Q: The target is an archaeal two-component system response regulator: MNSVKILIIDDDEDLIVSTKILLNGNGIEVIGAINGEEGIKKALEEKPDYIFIDIDMPGMDGWETLKKIKSHEELKNIPVAMLTATSLSDSIDREEIEGINDYITKPFTREDIIECLRQVYDF

The starting nanobody, numbered sequentially, is: QVQLVESGGGSVQAGGSLRLSCAASGYTEGILFTAWFRQAPGKGDERVAVIFKARGITNYADSVKGRFTISQDNAKNTVYLQMNSLKPEDTALYYCASKSKVGPGEYEMNWGQGTQVTVSS

The two are predicted to dock like this:
Amino acid sequence: MNSVKILIIDDDEDLIVSTKILLNGNGIEVIGAINGEEGIKKALEEKPDYIFIDIDMPGMDGWETLKKIKSHEELKNIPVAMLTATSLSDSIDREEIEGINDYITKPFTREDIIECLRQVYDF
Amino acid sequence: QVQLVESGGGSVQAGGSLRLSCAASGYTEGILFTAWFRQAPGKGDERVAVIFKARGITNYADSVKGRFTISQDNAKNTVYLQMNSLKPEDTALYYCASKSKVGPGEYEMNWGQGTQVTVSS
């Protein structure tokens, strides 16, 4: 398997940097975006194999970002996992649950990311 | 492809318990997660609980936290919802849904028909 490209959308820049370090040398390229609008732009530009979206972002939150990604024909089939610092907030409606493949609580390990990838790709 | 059949619904007095089952059958390359939803008369759907199969991570609606428990038995391809301390507002049609891999990069959501839960005061 050639390298896998993932996109991390999270307003926490330190988390993006640490994730790049964590996954360096594992055949995983990490693209970072600090908000939903940048994330959508980078997803269109980079065509990642998997997208991870932080739920709690100022302005356009992670669920809004997911909805926009799934509305793009070029992006709708890219698997998505949500990132959260705590348990998921109140409720996930039918549309939201249909749009995700997995979710990860923070802090996360390298293996948490790899397990998400292994459900979709031979890795 | 995957068929989901709920069971275990019924009528119970407030404070009682019920255990719902969501049995999966049919072809799939793997189930990613299973969720329980409920629909009360005249209201929209509410996600009650979800379990992500690979890592066993669960999440609950605030209205049921501490009272309901979702679990899985992978040998039986069955997901359970244990409902304790039931209240009249828990009265609803309960149905499960699962997301399955049906091919490379291809996923399918499957929905059950539901099982009625009625909680009388």

A: All structures and binding changes here are computed predictions, not measurements.

Q: The first mutant combines Val50Phe and Lys99Tyr. In CDR2, Val50 grazes target Ile97; in CDR3, Lys99 hydrogen-bonds to target Asn101 and the backbone of Glu98 and Ile100. Does it gain or lose affinity against the starting design, our reference?

A: It loses much predicted affinity, and no reliable pose emerges. Crowding or lost hydrogen bonds could be responsible.

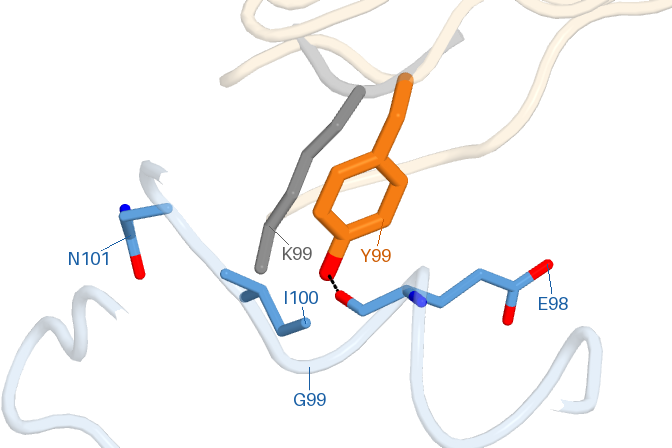
Lys99Tyr near target Glu98, Ile100 and Asn101, with the old side chain gray, the new orange and target residues blue. Here and below, any dashes link polar atoms that lie close in one sampled model; the description keeps to bonds found in a majority of the models.

Q: Leu32 in CDR1 rests against target Asn101 and Gln119. Is Leu32Phe beneficial, detrimental or neutral?

A: Beneficial, in the model. The ring keeps both contacts and reaches target Val120, probably burying more nonpolar surface. This becomes the reference.

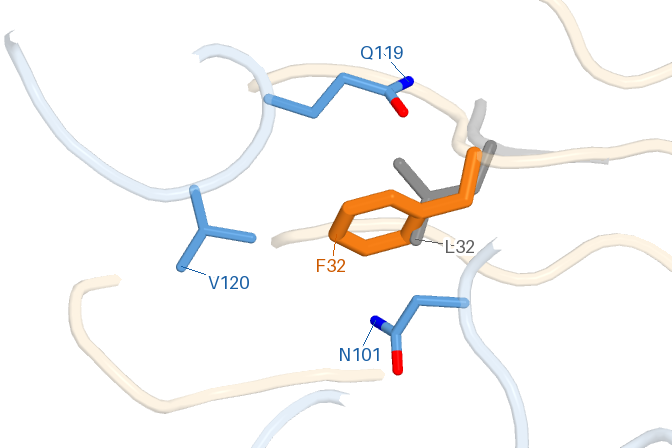
Leu32Phe with target Asn101, Gln119 and Val120.

Q: Phe32Arg replaces that ring, and Phe52Leu replaces a CDR2 ring lying against target Ile100, Asp102 and Tyr103. Does this mutant bind more or less avidly?

A: Far less avidly, the prediction says, with no dependable pose. Losing two aromatic surfaces may be costly, though their effects cannot be separated.

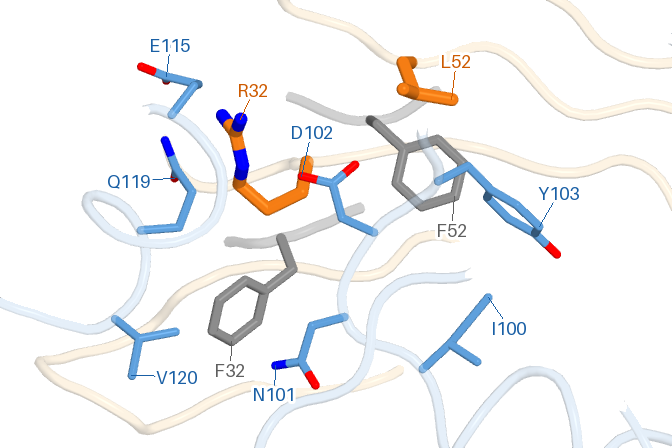
Phe32Arg and Phe52Leu near target Ile100, Tyr103, Gln119 and Val120.

Q: Next come Phe33Ile and Arg55Lys. Phe33 in CDR1 contacts target Ile97 and Ile100. Arg55 in CDR2 forms salt bridges with target Asp102 and Asp112, bonds to Tyr103's backbone and touches Glu115. True or false: mutant and reference bind about equally?

A: False; predicted binding is far worse, and the pose is uncertain. Isoleucine offers less surface and lysine fewer hydrogen-bond donors, so either might matter.

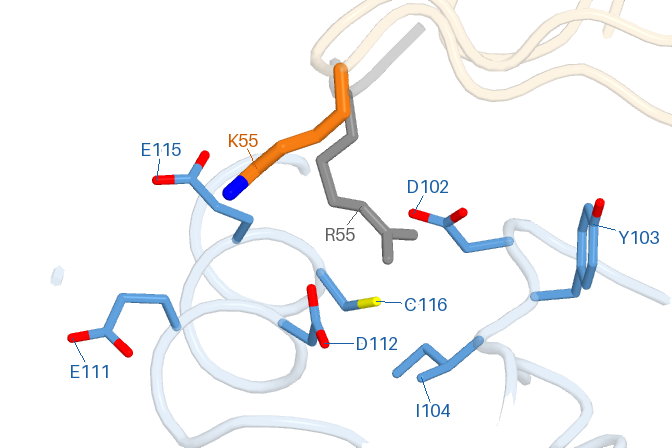
Arg55Lys, laid onto the earlier design's pose, near target Asp102, Asp112 and Glu115.

Q: Could Phe33Trp with Lys99Asn tighten the hold? Phe33 meets target Ile97 and Ile100, while Lys99 bonds to the Glu98 and Ile100 backbone.

A: No, the modelled hold is looser. Trp33 hydrogen-bonds to the backbone of target Ile97 and Ile100, and binder Arg47, Val50 and Phe52 gain contacts. But Asn99 only brushes the target, probably too short to replace lysine.

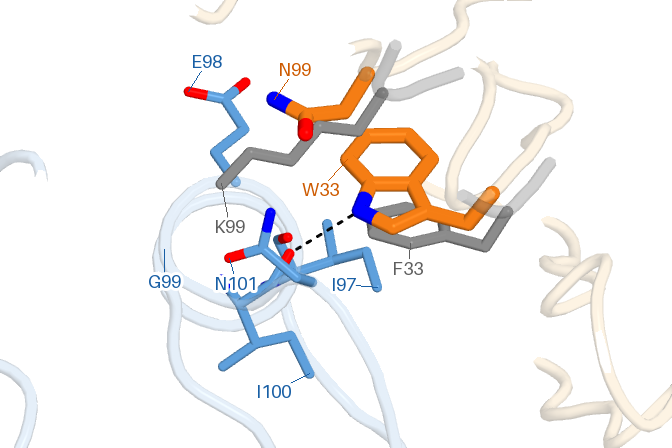
Phe33Trp and Lys99Asn beside target Ile97 through Asn101.

Q: Could Phe32Met with Arg55Tyr weaken the interaction? They replace the ring against target Val120 and the salt bridges to Asp102 and Asp112.

A: Yes, severely in the prediction, leaving no trustworthy pose. Tyrosine may suit that acidic patch poorly, but methionine could share the blame.

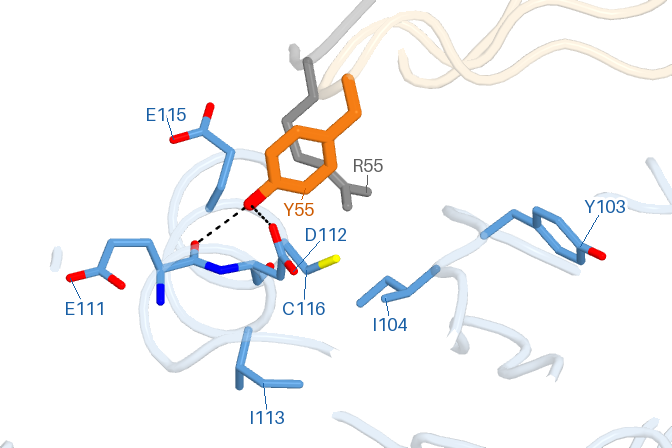
Arg55Tyr near target Tyr103, Asp112 and Glu115.

Q: In CDR3, Gly105 grazes target Asn77, and Tyr107 skims Asn77, Pro79, Asn101 and Val120. Does Gly105Leu with Tyr107Phe gain or lose affinity?

A: It gains predicted affinity. Leu105 settles against target Tyr121 and Phe107 against Pro79, suggesting that nonpolar side chains suit this patch. Both substitutions enter the reference.

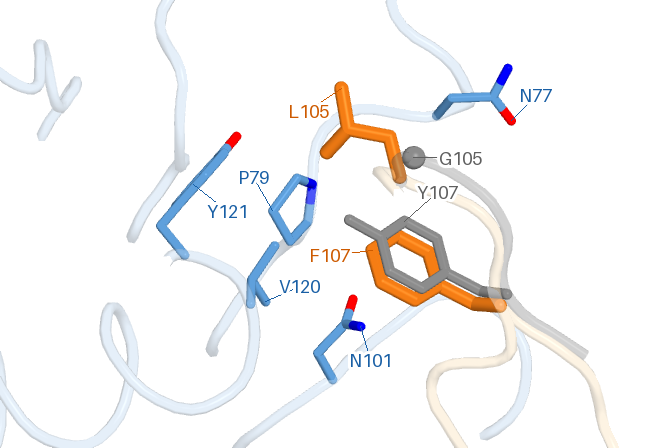
Gly105Leu and Tyr107Phe near target Asn77, Pro79 and Tyr121.

Q: Lys101 in CDR3 touches target Val120 and hydrogen-bonds to its backbone. Which label fits Lys101Pro: beneficial, detrimental or neutral?

A: Neutral, as computed. Proline makes no lasting contact, so lysine's bond appears dispensable. The reference keeps Lys101.

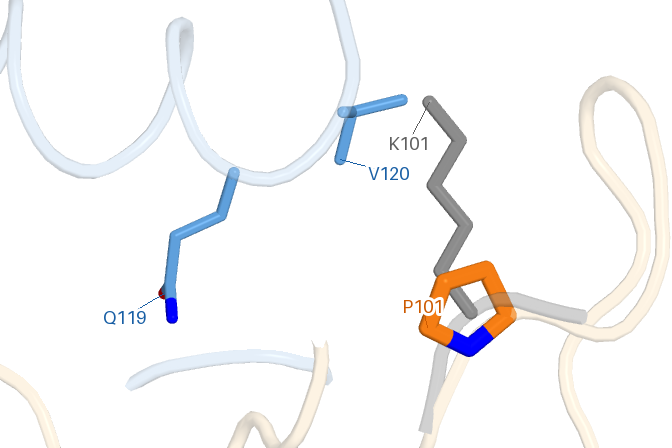
Lys101Pro near target Gln119 and Val120.

Q: Phe33Trp now accompanies Arg55His. Phe33 lies against target Ile97 and Ile100, and Arg55 pairs with Asp102 and Asp112. Is binding more or less avid?

A: More avid, the model suggests. Trp33 bonds to the target's Ile97 and Ile100 backbone and contacts Ile97 and Asn101. His55 bonds to target Asp102 and the Asp112 backbone, and touches Glu115. These hydrogen bonds may offset the lost salt bridges. Both substitutions carry forward, with neither isolated as the cause.

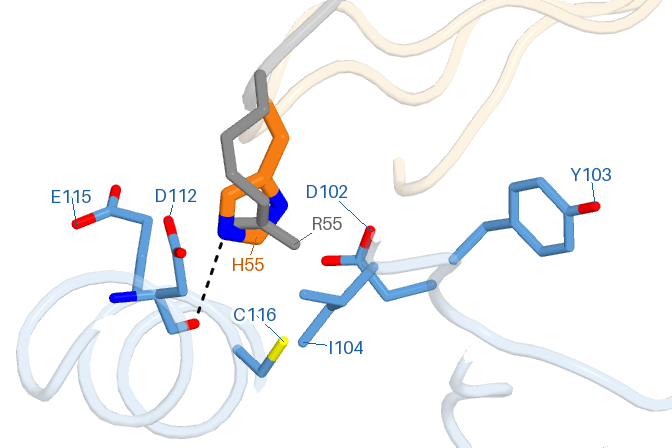
Arg55His with target Asp102, Asp112 and Glu115.

Q: Lys99 still bonds to the backbone of target Glu98 and Ile100. True or false: Lys99Thr binds about as well as the reference?

A: False; it is predicted to bind far worse. Thr99 has no stable contact, and binder Phe107 leaves target Pro79. Lysine's long reach and charged tip probably anchor CDR3 to the target's backbone carbonyls.

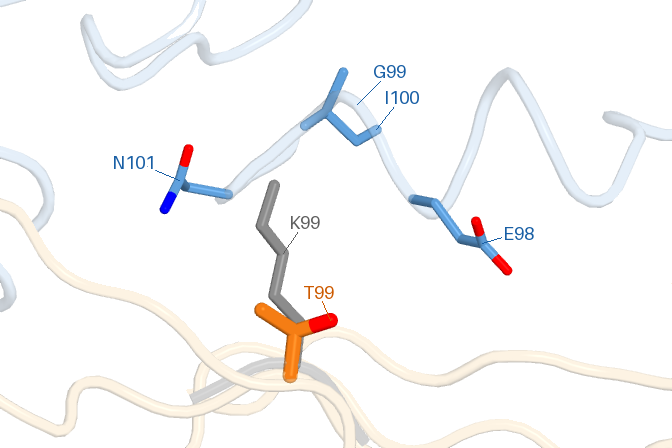
Lys99Thr near target Glu98, Ile100 and Asn101.

Q: Asn59 in CDR2 contacts target Ile92 and bonds to its backbone. Could Asn59Phe give a tighter hold?

A: No, a looser one is expected. The ring meets target Ser89 and Tyr103 instead, while binder Phe52 loses target Ile97 and binder Ile57 loses Ile104. Its bulk may displace CDR2.

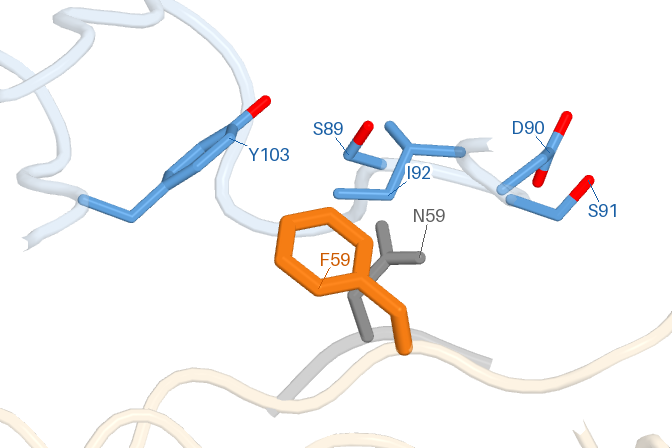
Asn59Phe near target Ser89, Ile92 and Tyr103.

Q: Could Trp33Phe with Lys101Leu weaken the interaction? Trp33 bonds to the target backbone at Ile97 and Ile100, and Lys101 does so at Val120.

A: Unlikely; predicted binding stays similar. Phe33 retains target Ile97, Leu101 skims Gln119 and Val120, and binder Lys99 gains contact with target Ile100. Tryptophan's hydrogen bonds seem nonessential here. The reference stands.

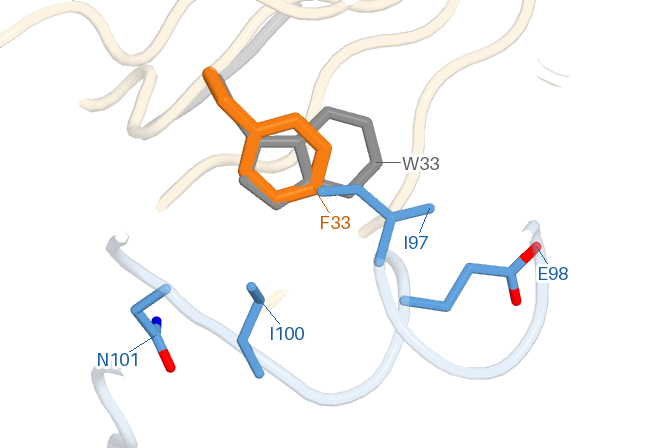
Trp33Phe near target Ile97, Ile100 and Asn101.

Q: Asn59His and Phe107Gln replace residues touching target Ile92 and Pro79, respectively. Is affinity gained or lost?

A: Much predicted affinity is lost. His59 shifts to target Tyr103, Gln107 bonds to Asn101, and binder Leu105 also leaves Pro79. The new bond probably cannot repay the lost packing at both sites.

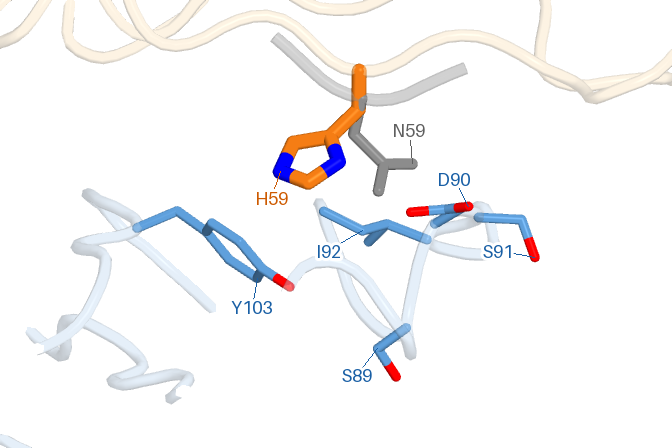
Asn59His near target Ile92 and Tyr103.

Q: Phe52 now spans target Ile92, Ile97, Ile100, Asp102 and Tyr103, while Leu105 touches Pro79 and Tyr121. How would you label Phe52Leu with Leu105Phe?

A: Strongly detrimental, in the model. Leu52 loses all three isoleucines, and Phe105 only grazes target Asn77 and Tyr121. Binder His55 and Ile57 lose contacts too. Leucine may underfill the hydrophobic center, though the fit at 105 also suffers.

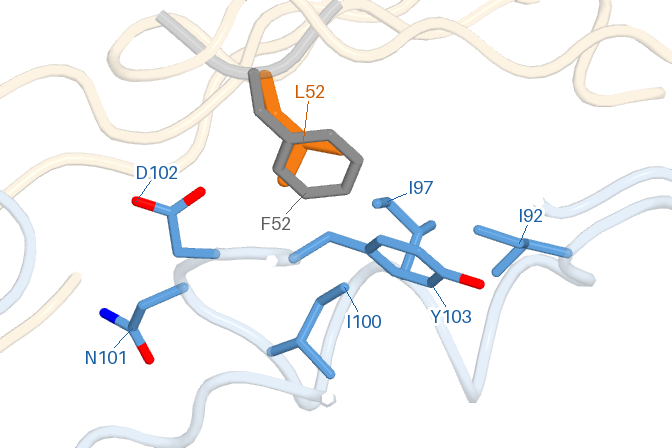
Phe52Leu with target Ile92, Ile97, Ile100 and Tyr103.

Q: Asn59Val and Phe107Asn again replace the partners of target Ile92 and Pro79. More or less avid?

A: Less avid, by prediction. Val59 touches target Ile92 and Tyr103 without the backbone bond, and Asn107 scarcely reaches Asn101. Binder Lys99 gains a bond to target Asn101, apparently too little compensation.

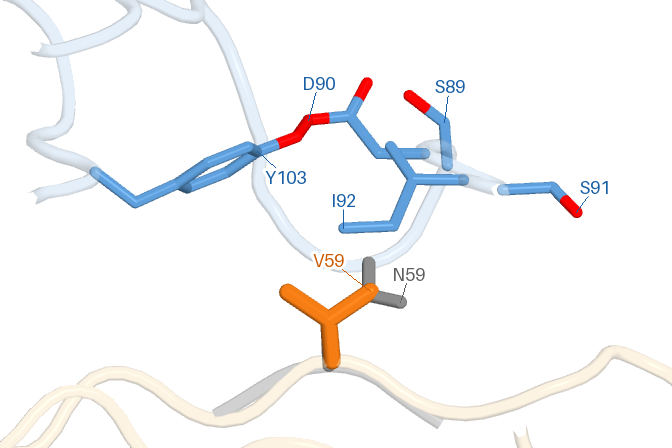
Asn59Val near target Ile92 and Tyr103.

Q: Phe32 touches target Asn101, Gln119 and Val120, and Asn59 bonds to Ile92's backbone. True or false: Phe32Leu with Asn59Ile binds about as well as the reference?

A: True, as modelled. Leu32 loses target Val120, while Ile59 contacts Ile92 and Tyr103. Binder Trp33, Lys99 and Phe107 gain contacts, though Trp33 loses a bond and Ile57 a contact. These shifts may cancel out, and the reference stays.

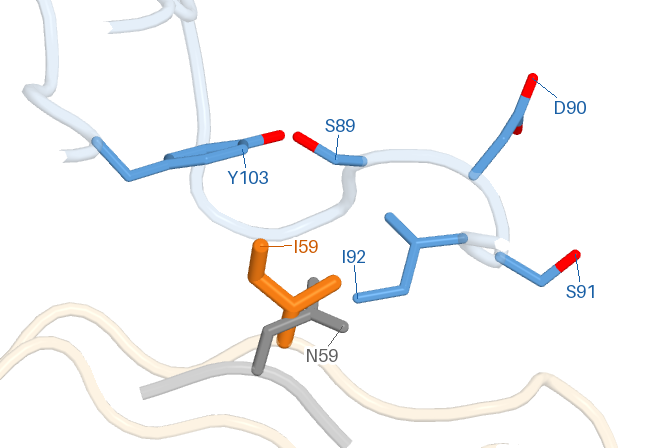
Asn59Ile near target Ile92 and Tyr103.

Q: Which design is best overall?

A: The one carrying Leu32Phe, Phe33Trp, Arg55His, Gly105Leu and Tyr107Phe. It has a confidently modelled interface and far better predicted binding than the start: QVQLVESGGGSVQAGGSLRLSCAASGYTEGIFWTAWFRQAPGKGDERVAVIFKAHGITNYADSVKGRFTISQDNAKNTVYLQMNSLKPEDTALYYCASKSKVGPLEFEMNWGQGTQVTVSS

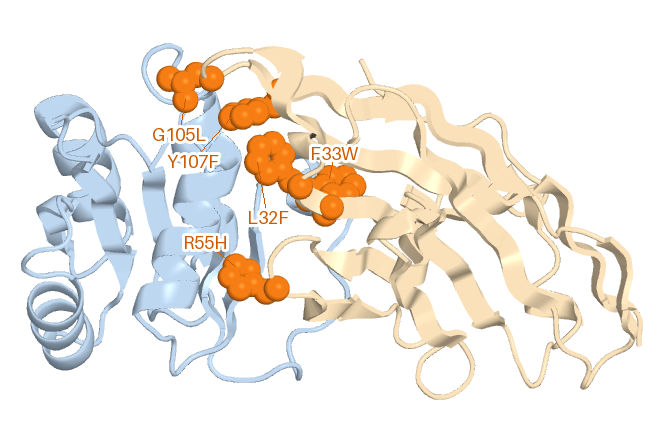
The final complex, with the target pale blue, the binder pale orange and changed side chains as orange spheres.

Q: What does this target want from a binder?

A: The predictions favor aromatic residues at binder positions 33 and 52 over the target's Ile97 and Ile100, and Lys99 reaching the neighboring backbone. They also favor Phe32 against target Val120, His55 at the acidic Asp102 and Asp112 patch, and nonpolar Leu105 and Phe107 around Pro79 and Tyr121. Asn59 suits target Ile92, although isoleucine is tolerated in one pairing, and binder position 101 is forgiving.

The clearest things to avoid are shortening Lys99 and putting a bulky ring at 59. Smaller residues at 52 and polar ones at 107 also look unfavorable, though that evidence comes only from paired substitutions.